The target is a DUF5318 domain-containing protein from Streptosporangiaceae.

Target sequence: MWSQRRVVDYGLAKKAVVRSLRTGRTPLRDVCDAQPYLLRAARHFGERTARLCPVCEKENVTDVTYVYGDSLGRHAGQAKVTSELAVMAHDYDEFRVYVVEVCQGCSWNHLTVSYVLGNGPPDLVHP

Starting minibinder sequence: MTASERFIRFVERHFAGYSPAVQRRARELAERYARELEEAGRPIDDLYGLLFRVMDQLRKEFPDIDAQPQ

Structure prediction before any mutation:
């Protein structure tokens, strides 16, 4: 529904990390290190995907969606479910969305994409 | 490994494909934010929240940072 602007794809960075792991230059513990905070966010706000974990290859990763922006007040840095994200895109002029993939099985985690949501001045948004 | 060292390595991983200037600045910001939290007696446990703070500041200092593949 909402147009994503200024999309940044972190896929090349992700592939480089996985390659570094596979060639033995990066230990598993440096990339499979999702902190308890992130694992809780994945459990409560995450969306399971069809993408297989690139490290353990045993289960699909979960996407956790975060919001950030100077105007967001207490929302800044919080994980959001899709329905709340849609509401925020109406309520806020501009904010950034970050999507983090997490493997709940092996604790792999990496940023996947970021983009901008929101649109127009506050008088265009109906509370 | 300390929480501060873990965060700095985390930031370095996410910026490894960027220019040397961006990488140096990202590390500098990570060190500063970790120091601020330590001095305030606050834990360094929300690594993605802190990463987004670094990214937000880098966008201000490097306006075309997102034009690169990563």
């Amino acid at each position: 529904m909402w147009s994503q602007r200024r999309v940044v794809d972190y896929g090349l960075a992700k592939k480089a990390v996985v390659r570094s792991l596979r060639t033995g230059r990066t230990p598993l513990r440096d990339v499979c290190d999702a902190q308890p905070y992130l694992l809780r966010a994945a459990r409560h706000f995450g969306e399971r995907t069809a993408r297989l974990c690139p490290v353990c290859e045993k289960e699909n990763v979960t996407d956790v969606t975060y919001v950030y922006g100077d105007s967001l007040g207490r929302h800044a840095g919080q994980a959001k479910v899709t329905s709340e994200l849609a509401v925020m895109a109406h309520d806020y002029d501009e904010f950034r969305v970050y999507v983090v993939e997490v493997c709940q099985g092996c604790s792999w985690n990496h940023l996947t994409v970021s983009y901008v949501l929101g649109n127009g001045p506050p008088d265009l948004v109906h509370p | 490994m300390t929480a501060s060292e873990r965060f700095i390595r985390f930031v370095e991983r996410h910026f490894a494909g960027y220019s040397p200037a961006v990488q140096r600045r990202a590390r500098e910001l990570a060190e500063r934010y970790a120091r601020e939290l330590e001095e305030a007696g606050r834990p360094i446990d929300d690594l993605y929240g802190l990463l987004f703070r670094v990214m937000d500041q880098l966008r201000k200092e490097f306006p075309d940072i997102d034009a690169q593949p990563q």

All structures and outcomes here are computed predictions, and none has been confirmed by experiment.

The first variant changes the binder's Y to E at position 48, R to Q at 59 and Q to L at 70. In helix 3, Y48 lies against target L38, V100 and N109, hydrogen bonding to N109 and the H110 backbone, while R59 meets target R96 and bonds to Y98. The terminal Q70 only grazes the target. Predicted affinity turns out far lower, and the start remains the parent, the design on which edits are made. No reliable binding arrangement emerges. Burying a charge in place of the ring is a plausible cause, though the edits are not separated.

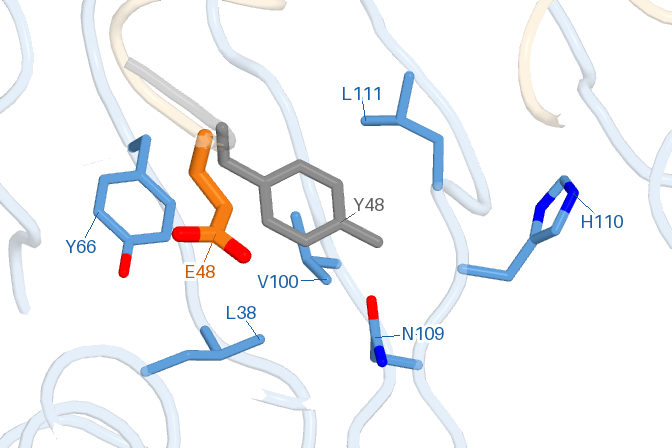
Y to E at position 48 near target L38, V100 and N109, with the old side chain gray, the new one orange and target residues blue. Dashes in these pictures mark polar contacts in a single prediction; only those that persist from model to model count as bonds in the text.

The next edits are F to M at position 52, which rests on target Y66, Y68 and Y98, and I to F at 65, a helix 4 site without lasting target contact. The computed effect on binding is favorable, and this variant becomes the parent. M52 touches the same tyrosines, F65 stays off the interface, and binder Y48 gains target L111. These contacts do not reveal which edit helps.

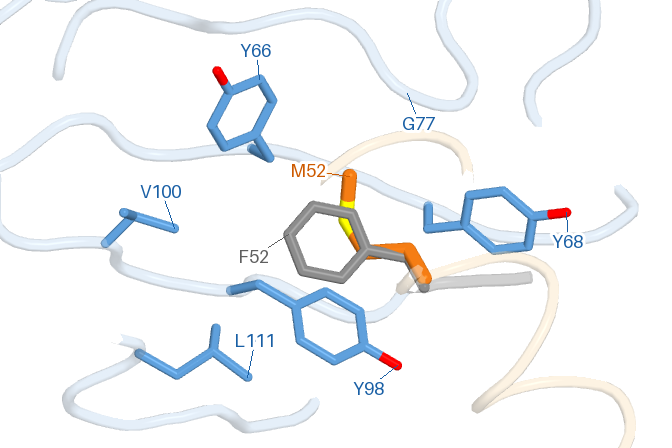
F to M at position 52, beside target Y66, Y68 and Y98.

R to N at position 9 and H to E at 14, both in helix 1, accompany D to M at 56. R9 pairs with target D30, H14 touches target Y10 and L111, and D56 lies on target Y68 near the like-charged D70. Interaction is predicted to be strongly disfavored. N9 disengages, E14 only skims the surface, and binder R13 loses target V31 and D33 while gaining a backbone bond to N109. M56 keeps target Y68. Losses along helix 1 probably outweigh any relief of repulsion.

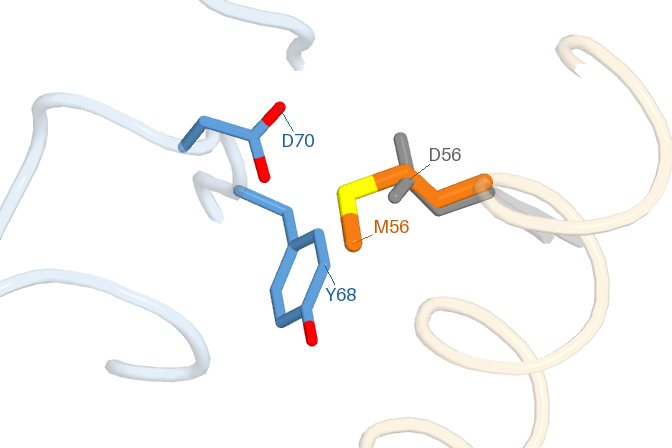
D to M at position 56, beside target Y68 and D70.

A lone edit, R to T at position 59, replaces the arginine that lies along target R96 and hydrogen bonds to Y98. It is expected to leave the binder far less able to bind. Threonine scarcely reaches target R96 and loses the bond, although binder D66 gains a salt bridge to target R6. Arginine's reach and hydrogen bonding appear to be worth more than the cost of adjacent positive charges.

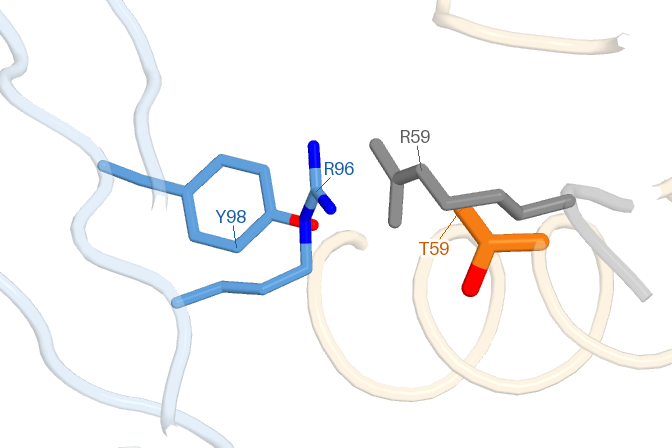
R to T at position 59, beside target R96 and Y98.

R to H at position 9 and R to L at 13 replace the helix 1 arginines that form salt bridges with target D30 and D33, respectively. Modelled affinity turns out lower. H9 still touches and hydrogen bonds to target D30, but L13 makes only a glancing contact. This acidic patch likely prefers positively charged partners.

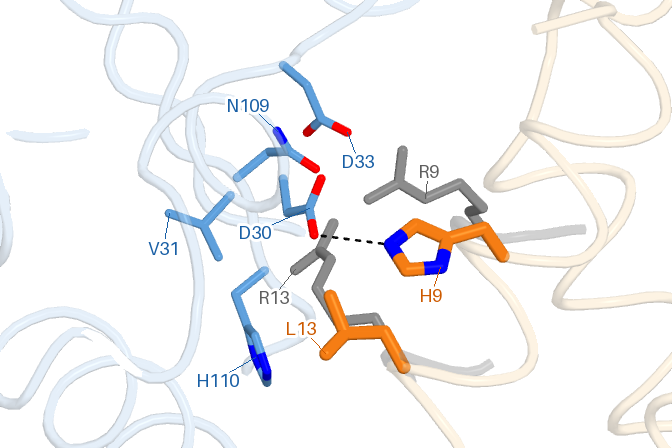
R to L at position 13 and R to H at 9, near target D30, V31 and D33.

Y to L at position 48 is paired with R to E at 59. The tyrosine sits among target L38, V100, N109 and L111, and the arginine spans target R96 and Y98. The predicted effect on binding is strongly unfavorable. The binder cannot be placed with confidence, so any reason is tentative: leucine lacks the hydrogen bonding hydroxyl, and glutamate may be too short to replace arginine despite its complementary charge.

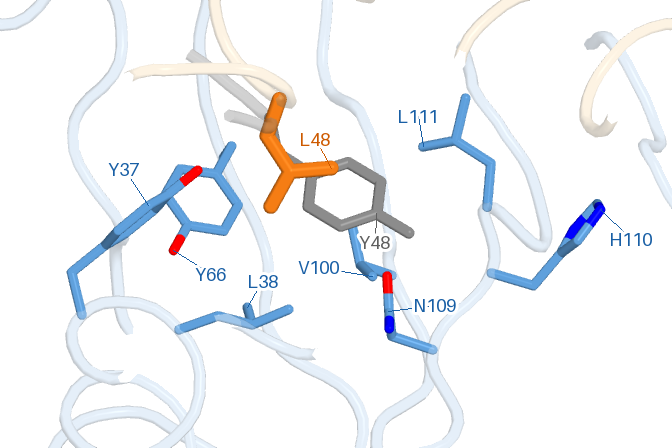
Y to L at position 48, among target L38, V100, N109 and L111.

Another variant makes Y to Q at position 48, replacing the ring bonded to target N109 and H110, and D to V at 56, beside target Y68 and D70. Interaction is expected to be heavily disfavored. Q48 retains target L38, V100 and the N109 bond but loses H110 and L111. V56 touches target Y68 and Y98, and binder G49 and R59 gain hydrogen bonds. Those additions may be unable to repay the loss of a broad aromatic surface.

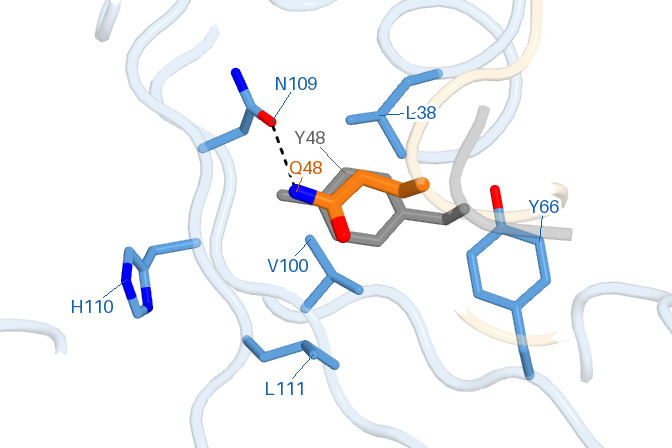
Y to Q at position 48, near target L38, V100, N109 and H110.

In helix 3, L to Y at position 51 joins M to W at 52. L51 brushes target L111, and M52 lies on the target's tyrosine cluster. The binder is predicted to be much less able to bind. Y51 remains marginal, while W52 adds target V100 and L111, and binder Y48 loses its bond to the target H110 backbone. The added bulk may crowd the helix, so touching more residues need not mean fitting better.

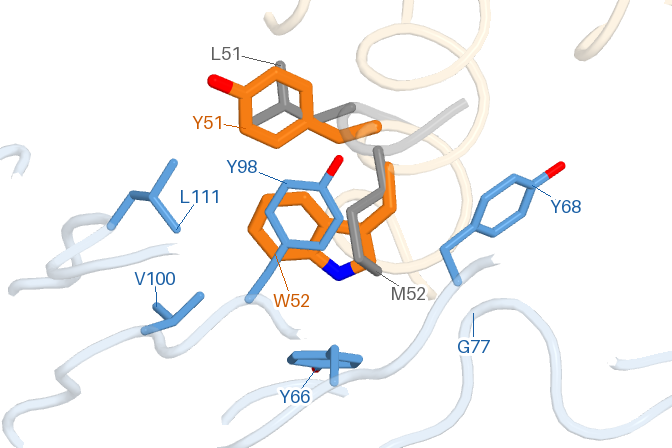
M to W at position 52 and L to Y at 51, near target Y66, Y68, Y98 and L111.

R to T at position 6, L to D at 51 and R to Q at 59 alter residues touching target Q35, L111 and the R96 and Y98 pair, respectively. Computed affinity turns out far lower. The binder shifts, none of the new side chains holds a contact, and binder R13 leaves target V31. Losing R59 could suffice, given the threonine result, though a charge in place of L51 may also hurt.

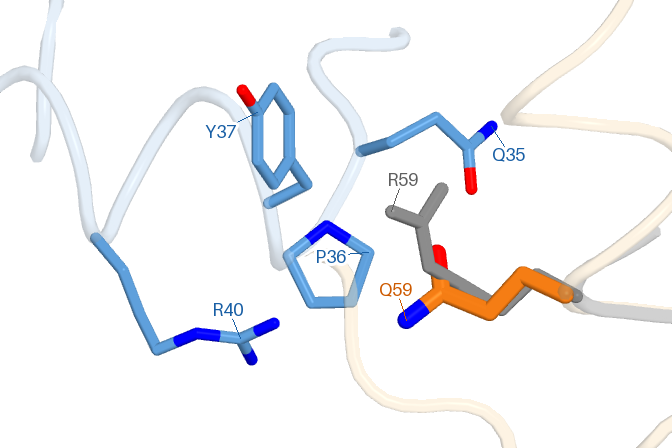
R to Q at position 59, with the old binder laid onto the new pose and target Q35, P36, Y37 and R40 drawn.

M to F at position 52, made alone, restores the starting residue against target Y66, Y68 and Y98. The predicted effect on binding is about null, and the parent keeps methionine. F52 touches target Y66, Y98 and L111, while binder R53 takes up target Y68. Either side chain seems to suit the site, which points to F65 as the source of the earlier gain, by a route the contacts do not explain.

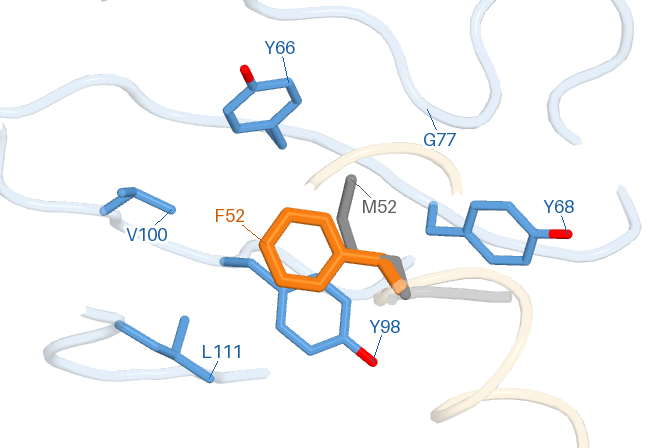
M to F at position 52, beside target Y66, Y68, Y98 and L111.

Y to E at position 48 now comes with P to A at 69. Y48 occupies the site around target L38, V100 and N109, and P69, in helix 4, rests on target V8 and Y10. Interaction is predicted to be sharply disfavored. No dependable complex is obtained, as with the earlier E48 variant, suggesting that this partly hydrophobic site tolerates a carboxylate poorly.

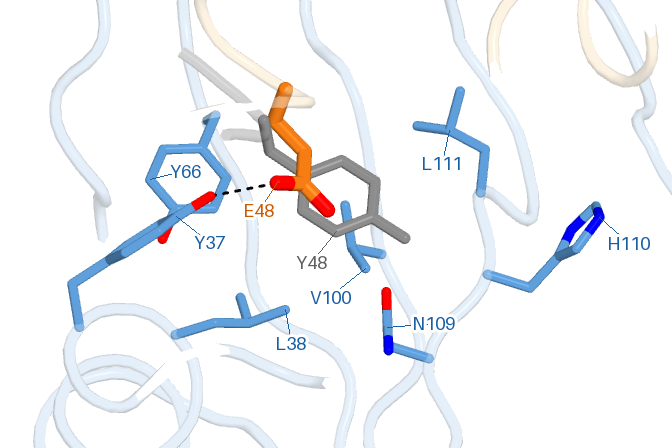
Y to E at position 48, among target L38, V100, N109 and H110.

D to N at position 46 changes a residue in the loop before helix 3 that leans on target Y37. The edit is expected to leave the binder better able to bind, and it is carried forward. N46 keeps that contact and hydrogen bonds to the target G77 backbone, while binder D45 and R53 gain target Y37 and Y68, respectively. The likely advantage is that an amide can donate a hydrogen bond, which a carboxylate of similar size cannot.

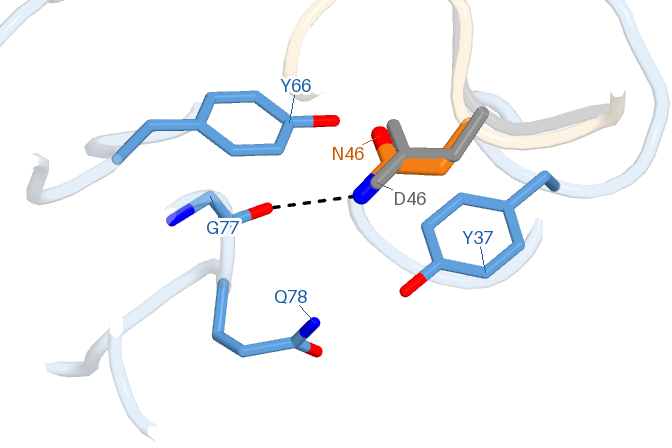
D to N at position 46, beside target Y37 and G77.

L to E at position 37, M to F at 52 and P to A at 69 are made together. Binder L37 lies in helix 2, off the interface, M52 meets the target tyrosines, and P69 touches target V8 and Y10. Predicted affinity turns out higher, and all three edits pass into the parent. E37 stays clear of the target, F52 adds target L111, and A69 keeps only target Y10. The contacts offer no clear explanation, especially as F52 alone was neutral earlier.

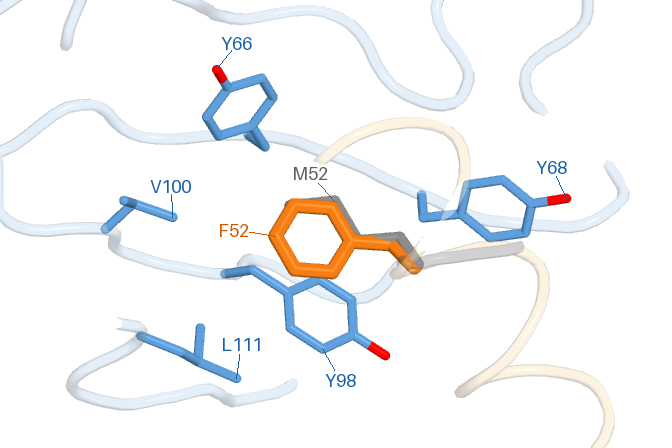
M to F at position 52, among target Y66, Y68, Y98, V100 and L111.

R to Y at position 53, R to W at 59 and A to V at 69 replace the partners of target Y68, of R96 and Y98, and of Y10, respectively. The modelled effect on binding is unfavorable. All keep those neighbors, and V69 adds target V8, but W59 lies against target Y98 without hydrogen bonding to it. That missing bond may account for the decline.

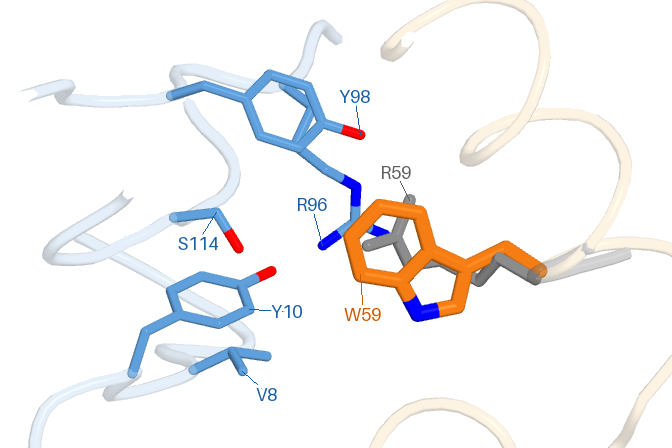
R to W at position 59, near target R96, Y98 and S114.

N to V at position 46, F to L at 52 and A to Y at 69 change residues that meet target Y37 and G77, the tyrosine cluster and L111, and Y10, respectively. Interaction is computed to be strongly disfavored. V46 loses the target G77 bond, L52 loses target L111, and binder D45 leaves target Y37, although Y69 adds target A13. A looser loop and thinner packing probably share the blame.

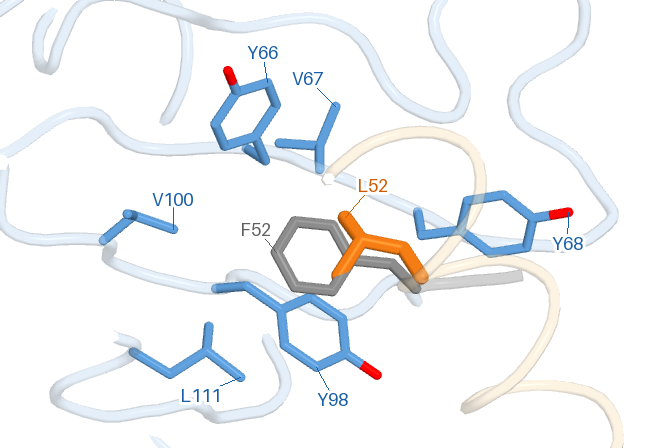
F to L at position 52, beside target Y66, Y68, Y98 and L111.

Along helix 3 come L to Y at position 47, F to R at 52 and R to K at 59. L47 touches target Q35, F52 covers the target tyrosines, and R59 bonds to target Y98. The binder is expected to be far less able to bind. It shifts on the target, with Y47 still on Q35. R52 loses target Y66 and L111, and K59 stays near the positive target R96 without the hydrogen bond. Poorly compensated charge at both sites is a likely cause.

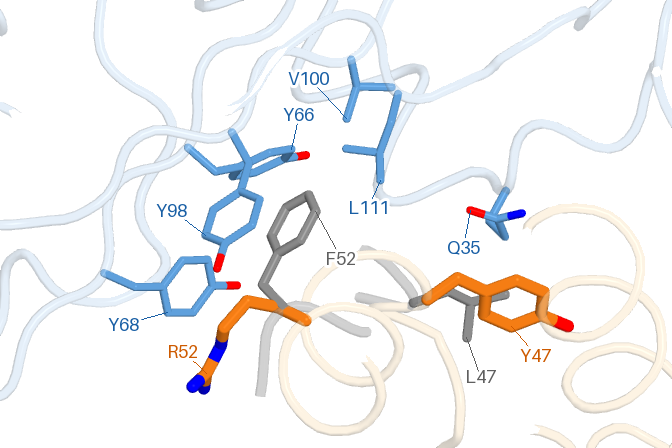
F to R at position 52 and L to Y at 47, near target Q35, Y66, Y68 and Y98.

M to I at position 55 alters a helix 3 residue lying against target Y10, Y98 and L111. Predicted affinity turns out about unchanged, and the parent retains methionine. I55 touches only target Y98, which suggests that a shorter hydrophobic side chain suffices and that methionine's other contacts add little.

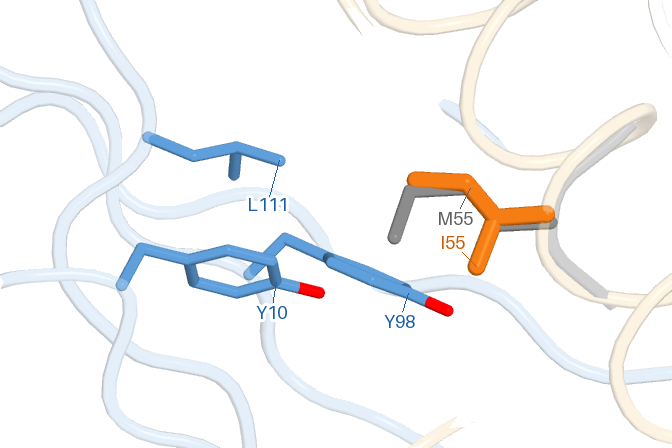
M to I at position 55, beside target Y10, Y98 and L111.

N to Q at position 46 and Y to N at 48 replace the residues bonded to target G77 and N109, while D to E at 66 lengthens a helix 4 residue on target V8. The computed effect on binding is strongly unfavorable. Q46 bonds to target Y37 instead, N48 retains only target Y66, and E66 forms a salt bridge with target R96. The new polar contacts apparently cannot offset the vacated tyrosine site and the lost backbone bond.

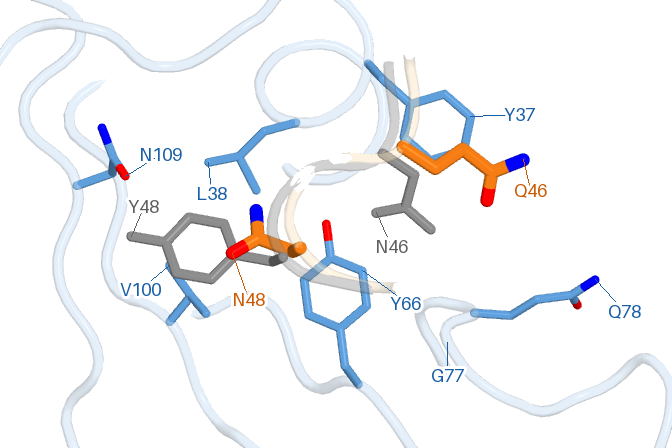
Y to N at position 48 and N to Q at 46, near target Y37, Y66, G77 and N109.

R to K at position 13 is combined with D to P at 45. R13 bonds to the target D30 backbone and pairs with D33, and the loop residue D45 touches target Y37. Interaction is predicted to be essentially unaffected, so the parent stands. K13 preserves both polar interactions and P45 still meets target Y37, suggesting that either basic residue serves at 13 and that the charge at 45 is dispensable.

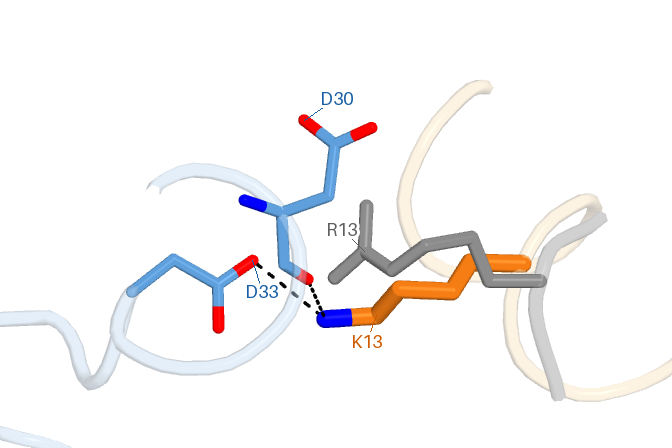
R to K at position 13, beside target D30 and D33.

The best design overall carries L to E at position 37, D to N at 46, I to F at 65 and P to A at 69, with phenylalanine restored at 52. Its predicted binding is far better than that of the start, and its interface is modelled with confidence.

Final sequence: MTASERFIRFVERHFAGYSPAVQRRARELAERYAREEEEAGRPIDNLYGLLFRVMDQLRKEFPDFDAQAQ

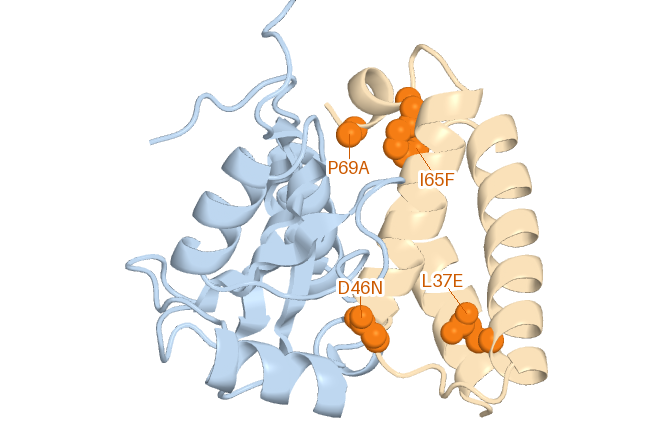
The final complex, with the target pale blue, the binder pale orange and side chains that differ from the start as orange spheres.

For this target, the predictions favor a binder anchored by helix 3. Position 48 calls for tyrosine, whose ring lies on target L38 and V100 and which hydrogen bonds to N109. Every variant replacing it fares far worse, though each carries other edits too. Position 52 suits phenylalanine or methionine against target Y66, Y68 and Y98, and position 55 accepts methionine or isoleucine. Position 59 favors arginine, which bonds to target Y98 despite the nearby R96.

Around this core, the predictions favor asparagine at 46 for the target G77 backbone and a basic residue at 13 for target D30 and D33. Binder F65, E37 and A69 accompany gains that their contacts do not explain. The choices to avoid are replacing Y48 or R59 and stripping positive charge from helix 1, along with tryptophan, leucine or arginine at 52, on the weaker evidence of combined edits. In these predictions, extra contacts elsewhere do not make up for a lost anchor.